Biochemist: What is the target?

Structural biologist: A Rad52/22 family double-strand break repair protein from Cyanophyceae, possibly just one domain of it. The site spans strands, neighbouring loops and a charged helical surface.

Biochemist: The target sequence is MTITEITEKLKQPFPAADHEIRELPGGKQWVYIRWQKIRSRLHQACPDWQVSYSDPNYLDEYCYVRCKLTIAGISREAVGNAKIQQLSSKGNDMSRGTPIERAIADAFKNAAESFGVGAYLDDQEFVIRHLCKEGDMRWHKLKQKM

The starting 63-residue minibinder is MKISFREFRRRLRAVKRAFFSPGFSSGDPLSSSELRTLHLLIKQIESEFEDGPEFLPDFDDLF

Computed backbone of the complex, before any changes:
Amino acid sequence: MTITEITEKLKQPFPAADHEIRELPGGKQWVYIRWQKIRSRLHQACPDWQVSYSDPNYLDEYCYVRCKLTIAGISREAVGNAKIQQLSSKGNDMSRGTPIERAIADAFKNAAESFGVGAYLDDQEFVIRHLCKEGDMRWHKLKQKM
Amino acid sequence: MKISFREFRRRLRAVKRAFFSPGFSSGDPLSSSELRTLHLLIKQIESEFEDGPEFLPDFDDLF
């Protein structure tokens, strides 16, 4: 299977049921796909996929890592970053996992998108109107905010 | 004019994918020059975001 054929499989929207809503700071919301679904898609399209990460860099409030994602012998790289500390208005740390783990996840998703995975998610209005499950009250509220 | 969250996300992802160096091996951290350049670009994009820097989401803490 060529990289072109694999990429076409990777680019396909995920099933409606796989889409989740994340509440952003400030009350805004964003539709996303969990990394497990992305990884499962990679494995289904190309079981031999590989990933590697650089050691972290730190500058000011951010941790940075570089990801190299290899699919069918083609490698594409991306950087990911995450705040070392993400505080609420009360000073509590709201972050999940370590900064390195979060930077790694960000780098992975950015690299995967360069192969087309989840690229359609950039058009949130399209996703909400056409892909998300009708009748779910979470989606109803999100549609009204658009 | 301030940018929307969609445009913010799009710009951040674009600059993070643009740091592809033919001579950079997959184990190497960003060079000091690359890191400073990327960091400044990210800070500029953050300053243009309509909700300001205090509303910068972390997309990748999904566990």
């Amino acid at each position: 299977m060529t990289i072109t054929e694999i990429t076409e499989k990777l680019k396909q929207p995920f099933p409606a049921a796989d889409h989740e809503i994340r509440e952003l700071p400030g009350g805004k919301q964003w539709v996303y796909i969990r990394w497990q679904k992305i990884r499962s898609r990679l494995h289904q399209a190309c079981p031999d996929w590989q990933v590697s990460y650089s050691d972290p860099n730190y500058l000011d409030e951010y941790c940075y890592v570089r990801c190299k994602l290899t699919i069918a012998g083609i490698s594409r790289e991306a950087v990911g970053n995450a705040k070392i500390q993400q505080l609420s208005s009360k000073g509590n740390d709201m972050s999940r996992g370590t900064p390195i783990e979060r930077a790694i996840a960000d780098a992975f998703k950015n690299a995967a998108e360069s192969f087309g995975v989840g690229a359609y998610l950039d058009d949130q209005e399209f996703v909400i109107r056409h892909l998300c499950k009708e009748g779910d009250m979470r989606w109803h509220k999100l549609k009204q905010k658009m | 004019m301030k940018i929307s969250f969609r445009e913010f996300r799009r710009r951040l992802r674009a600059v993070k994918r643009a740091f592809f160096s033919p001579g950079f091996s997959s184990g190497d951290p960003l060079s000091s020059s690359e890191l400073r350049t990327l960091h400044l670009l990210i800070k500029q994009i953050e300053s243009e975001f309509e909700d300001g820097p205090e509303f910068l989401p972390d997309f990748d803490d999904l566990f």

How should I read the results?

Structural biologist: Every structure and binding effect here is computed, so however believable, none is a measurement. Each variant is compared with the template, the best design so far. Edits are always in the binder.

Biochemist: What do F20→L, L56→Q and F63→E do?

Structural biologist: They give a predicted loss. The smaller L20 only grazes target E77, and binder P57 leaves target L24. New hydrogen bonds, from Q56 to target R22 and N81 and from the E63 backbone to target Q36, apparently don't compensate.

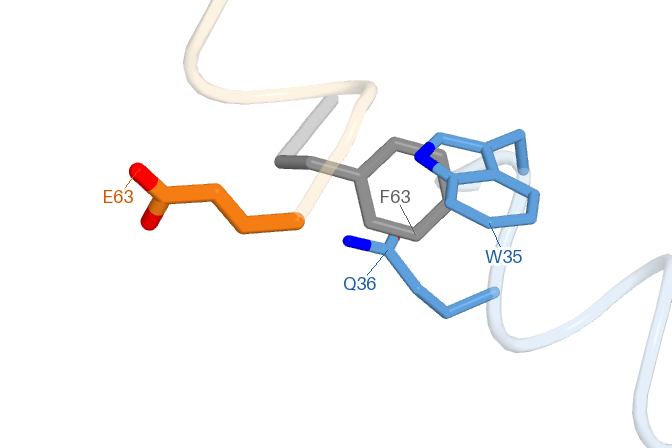
F63→E near target W35 and Q36, with the old side chain gray, the new one orange and target residues blue. Dashes in these pictures mark polar contacts in a single prediction; a bond that most other predictions lack is treated as absent in the text.

Biochemist: And R9→Q, L30→F and E54→D?

Structural biologist: A loss is predicted. In helix 1, neutral Q9 still touches target W30 but forfeits the salt bridge to target D122. In the long loop that follows, F30 touches more strand residues but loses its backbone hydrogen bond to target N57. D54 makes little contact, and the pose shifts.

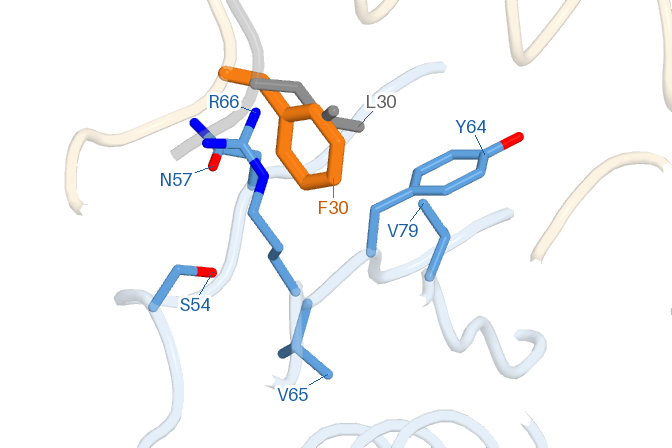
L30→F with target N57, Y64, R66 and V79.

Biochemist: What about L30→F with F20→S, F55→Y and F63→Y?

Structural biologist: That is also a predicted loss. F30 keeps its hydrogen bond this time, S20 still meets target E77, and Y63 reaches target K109. Y55 loosens helix 3's hold on target P25 and G26, which may be the cost.

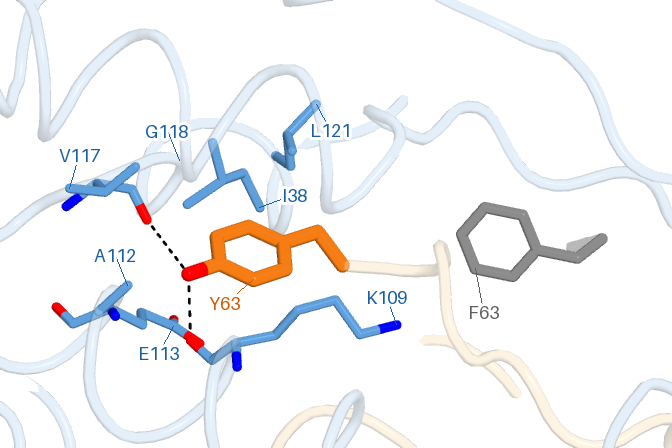
F63→Y with target I38, K109 and E113.

Biochemist: Suppose we take R13→N, R17→K, L30→K and E50→R.

Structural biologist: Expect a predicted loss. K17 preserves a salt bridge to target E113, but N13 trades its own for a hydrogen bond to target D122. K30 abandons target Y64 and V79, a greasy surface ill suited to charge. R50 turns attraction to target K28 into likely repulsion.

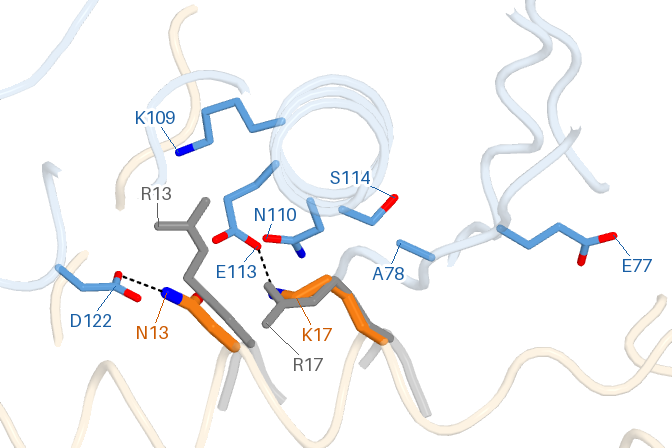
R17→K and R13→N with target N110, E113 and D122.

Biochemist: How do G27→A, D28→E and L62→I fare?

Structural biologist: They bring a predicted gain, and all enter the template. G27 and D28 only skimmed the target. Now A27 rests against target Y53, S54 and R66, while the backbones at 27 and 28 hydrogen-bond to target S52 and R66. Alanine, less flexible than glycine, may settle this loop. I62 exchanges target Y32 for R22 and K109, so the credit can't be assigned.

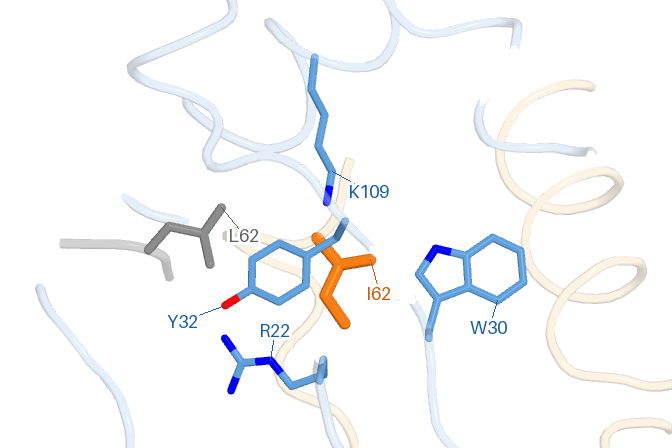
L62→I with target R22, W30, Y32 and K109.

Biochemist: What comes of F49→Y, D58→G, F59→L and D60→E?

Structural biologist: A predicted gain, so all four carry forward. In helix 3, D60 merely lay against target R102; the longer E60 forms a salt bridge with it, and its backbone takes over position 59's hydrogen bond to target K109. That seems the likeliest contributor, since Y49, G58 and L59 hardly reach the target.

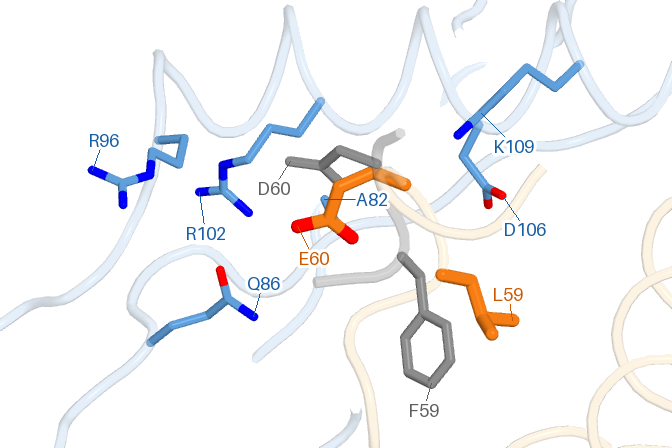
D60→E and F59→L with target R102, D106 and K109.

Biochemist: And P29→N, D51→I, P57→V and I62→Y?

Structural biologist: The prediction is a loss. I51 cannot keep the salt bridge to target K28. N29 hydrogen-bonds to target D55, but neighbouring binder L30 lets go of target N57 and Y64, perhaps because proline held the loop in shape. V57 and Y62 swap their old partners for others.

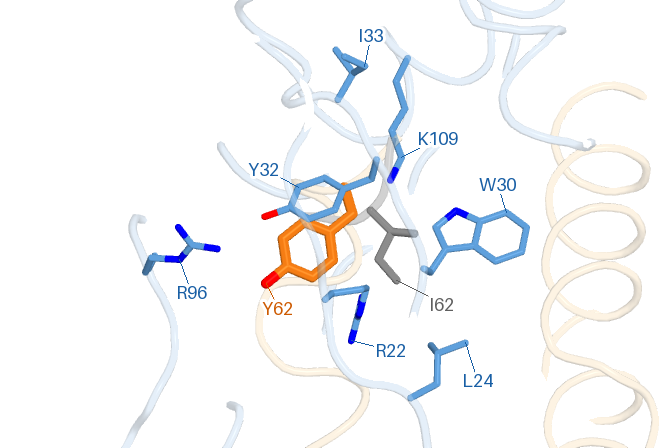
I62→Y with target R22, W30 and Y32.

Biochemist: What happens with R9→F, A27→Y, L30→D and F63→H?

Structural biologist: The pose moves, with a predicted loss. Y27 and D30 have no lasting contact where alanine and leucine anchored the loop, plausibly through excess bulk and misplaced charge. F9 gives up a salt bridge, and H63 leaves a broad patch around target I38 and V117.

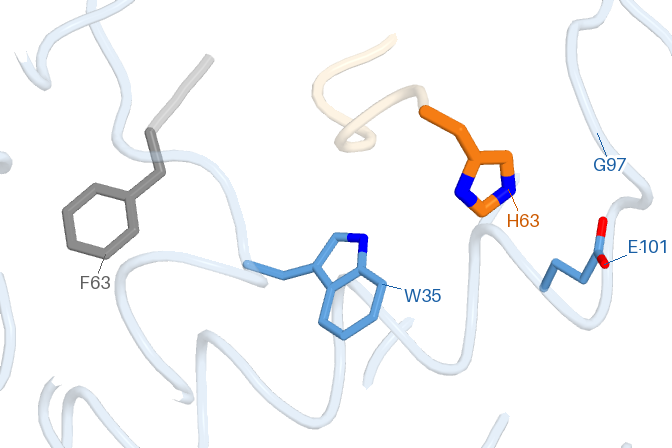
F63→H with target W35, G97 and E101.

Biochemist: How about K16→M, E46→L and L56→V?

Structural biologist: Here the predicted loss is large. The complex can't be modelled reliably, so only the old contacts offer clues. Binder K16 lay against target V79, hydrogen-bonded to N81 and paired with D106; methionine lacks the charged tip for those polar partners. Binder E46 hydrogen-bonded to target Y62, which leucine's side chain cannot do. Either could matter, while L56 was scarcely engaged.

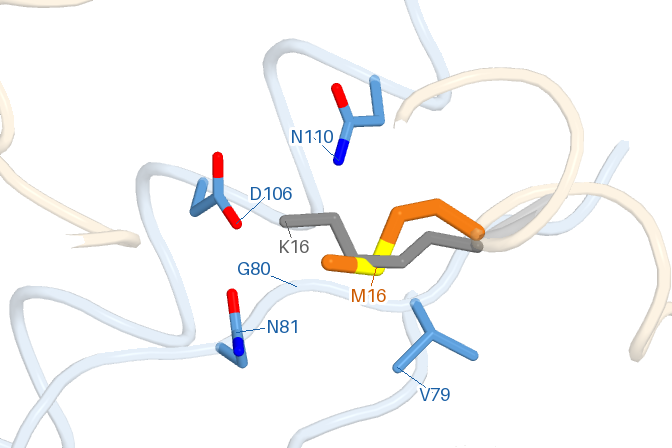
K16→M with target V79, N81 and D106.

Biochemist: And A27→S, E34→Q, L35→F and D51→S?

Structural biologist: Together they cause a large predicted loss. Q34 and S51 give up salt bridges to target R66 and K28. S27 loses alanine's contacts, and binder P29 and L30 lose some too, suggesting an unseated loop. F35, in helix 2, keeps leucine's partners.

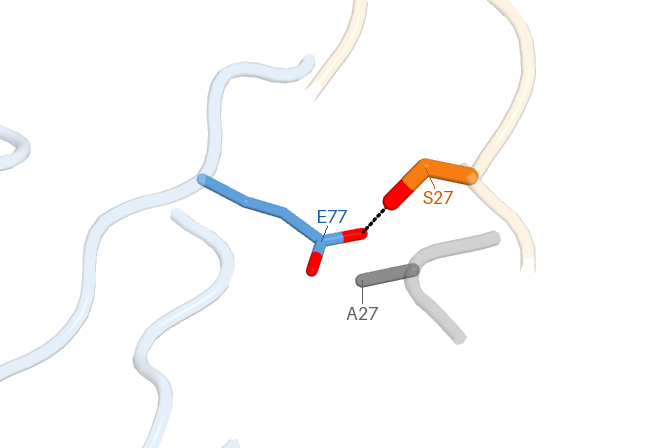
A27→S with target E77.

Biochemist: What do R6→P, F20→R, E48→L and F63→L give?

Structural biologist: A gain is predicted, and this becomes the template. The edited residues don't explain it: P6 keeps target W30 but loses D122, R20 and L63 retain only glancing contacts, and position 48 stays unengaged. Elsewhere, the backbones of binder G23 and G58 gain hydrogen bonds to target K68 and R22, so the benefit may be indirect.

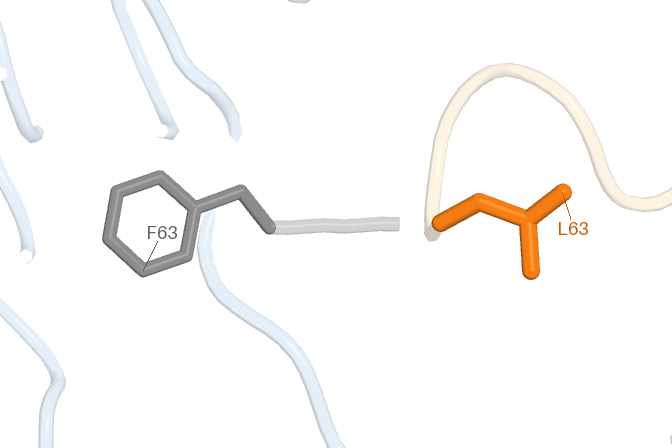
F63→L, with no target residue near enough to be drawn.

Biochemist: What of F5→Y, R13→Y, F19→M and A27→F?

Structural biologist: The result is a large predicted loss, although F27 touches more of the target than alanine does. The backbone hydrogen bonds from 27 to target S52 and from 19 to target R66 disappear, as does position 13's salt bridge to target E113. Y5 keeps the same partners. Extra bulk probably can't replace those precise polar pairings.

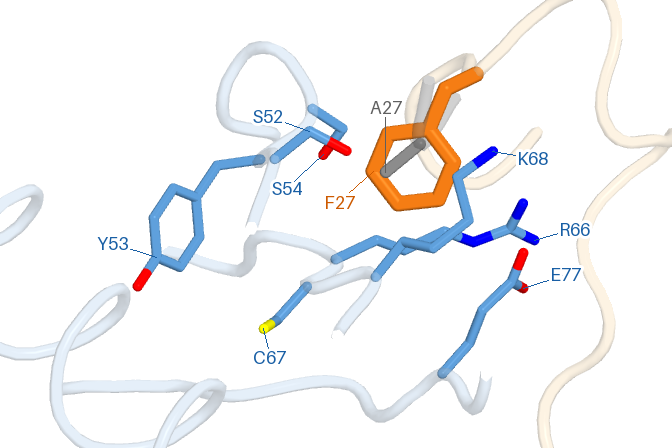
A27→F with target S52, Y53, S54, R66 and K68.

Biochemist: And P6→E, R9→K, R17→Q and D51→Y?

Structural biologist: They amount to a predicted loss. E6 gains a salt bridge to target K28, but Y51 surrenders one. K9 preserves arginine's contacts, whereas Q17 offers target E113 only a neutral hydrogen bond, presumably a poorer match for an acid.

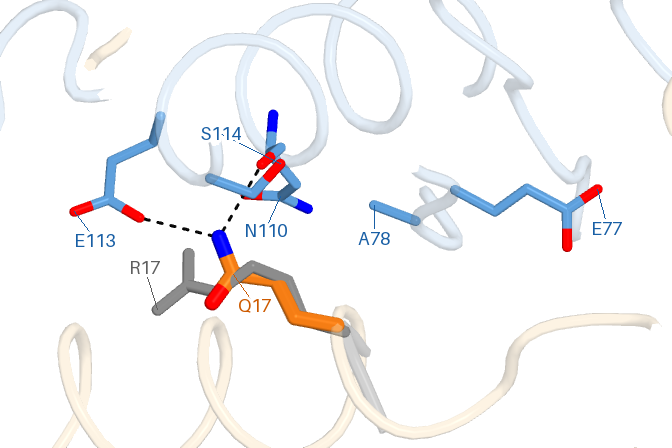
R17→Q with target N110, E113 and S114.

Biochemist: How does L35→F behave alongside R20→V and E46→D?

Structural biologist: A large loss is predicted. F35 still meets target N57, L59 and Y64, and D46 still hydrogen-bonds to target Y62. V20 sits closer to the strands, but its neighbours F19 and S21 lose hydrogen bonds to target R66 and E77. Both F35 variants fare badly, so the ring may fit poorly, though it is never tested alone.

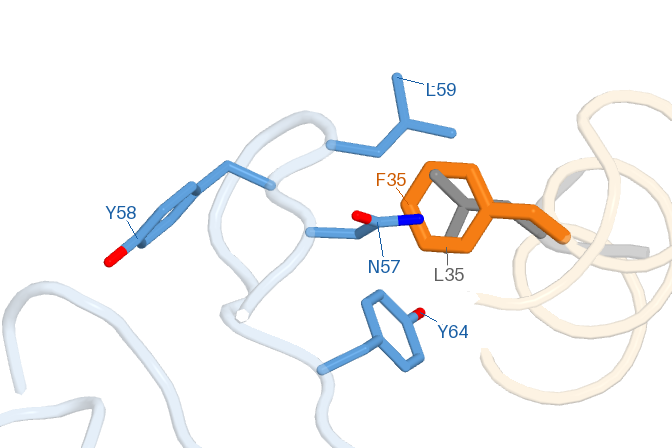
L35→F with target N57, L59 and Y64.

Biochemist: What about R9→K, F55→A, P57→D and E60→D?

Structural biologist: This variant shows a predicted loss. K9 now misses target D122, and A55 offers target P25 less surface. D57 pairs with target K83 but leaves Q86. The shorter D60 still bridges to target R102, yet loses the contacts with target A82 and K83 that E60 makes in this template.

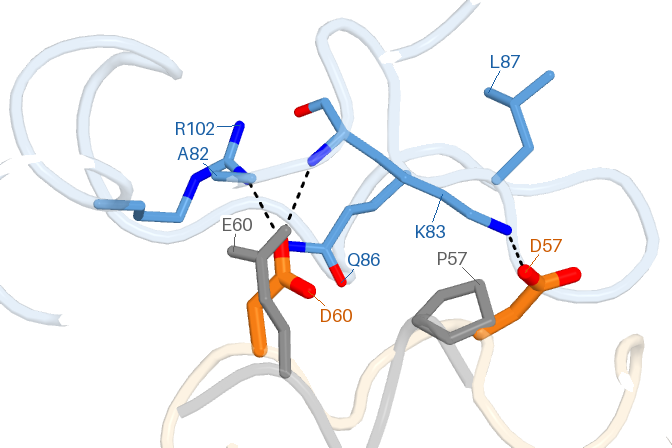
E60→D and P57→D with target A82, K83, Q86 and R102.

Biochemist: And F5→V, L38→A and I62→L?

Structural biologist: A predicted loss follows. Alanine at 38 no longer reaches target Y64 and V79, probably leaving a gap beneath helix 2. V5 stays against target L24 and W30, while binder L62 keeps target W30 but leaves R22 and Y32.

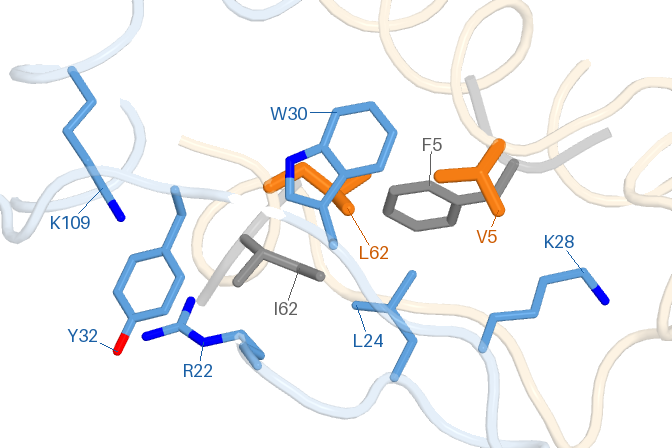
I62→L and F5→V with target R22, L24, W30 and Y32.

Biochemist: Where do F5→T, R17→H, S21→Q and E60→T lead?

Structural biologist: To a predicted loss. H17 and T60 give up salt bridges to target E113 and R102, T5 loses target L24, and Q21 lacks serine's side-chain hydrogen bond to target E77. Each may contribute.

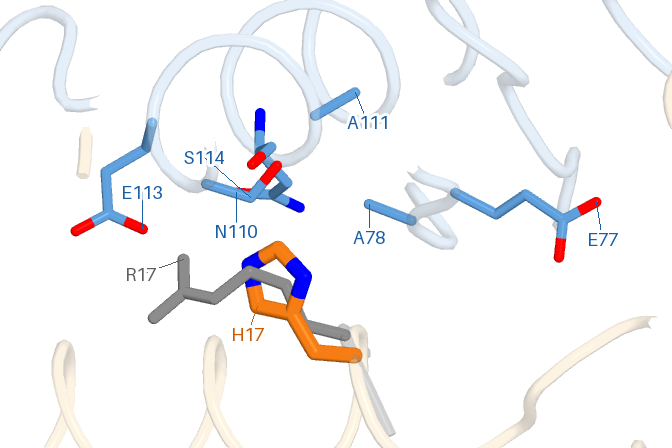
R17→H with target N110, E113 and S114.

Biochemist: And A27→G, E28→D, P57→S and E60→D?

Structural biologist: These produce a predicted loss. G27 loses its hold on target S52 through S54, though D28 keeps the backbone bond to target R66. S57 leaves target Q86. D60 again bridges to target R102 without reaching A82 or K83, suggesting that length matters as well as charge.

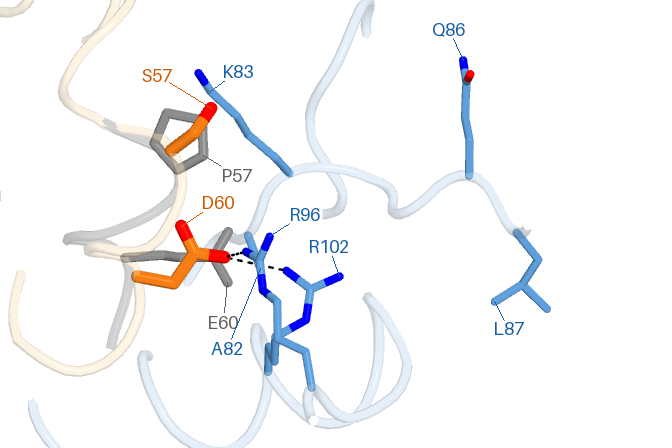
E60→D and P57→S with target A82, K83, Q86 and R102.

Biochemist: Which design is best overall?

Structural biologist: The template carrying R6→P, F20→R, G27→A, D28→E, E48→L, F49→Y, D58→G, F59→L, D60→E, L62→I and F63→L. It shows a large predicted gain over the start, with a confidently modelled interface. Its sequence is MKISFPEFRRRLRAVKRAFRSPGFSSAEPLSSSELRTLHLLIKQIESLYEDGPEFLPGLEDIL

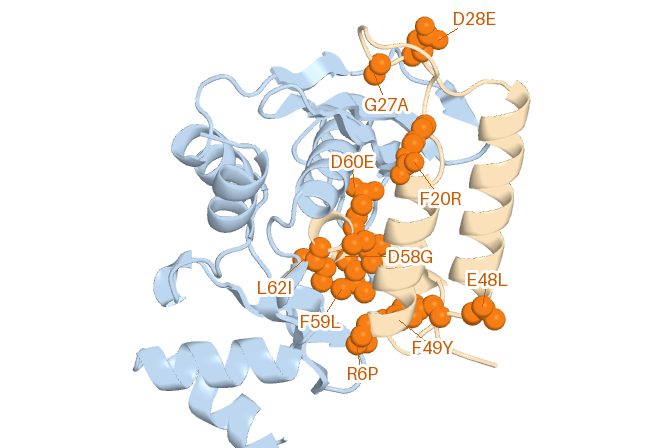
The final complex, with the target pale blue, the binder pale orange and side chains that differ from the start as orange spheres.

Biochemist: So what does this target want from a binder?

Structural biologist: Edits always come in groups, so each preference is an inference. The predictions favor positive charges on helix 1: R9 for target D122, R13 and R17 for target E113, and K16 for target D106. They favor acids at binder 34 for target R66 and at 50 and 51 for target K28, glutamate at 46 beside target Y62, and glutamate's reach at 60 for target R102.

Nonpolar contact comes from binder leucines 30, 35 and 38 around target Y64, and from binder F5 and I62 against target W30. The long loop does best with a compact alanine at 27 and its backbone hydrogen bonds to the target intact.

The predictions disfavor neutralizing or reversing the paired charges, placing charge at 30, shrinking 38, and putting aromatic rings at 27, 30 or 35. Touching more of the target does not by itself bring a predicted gain.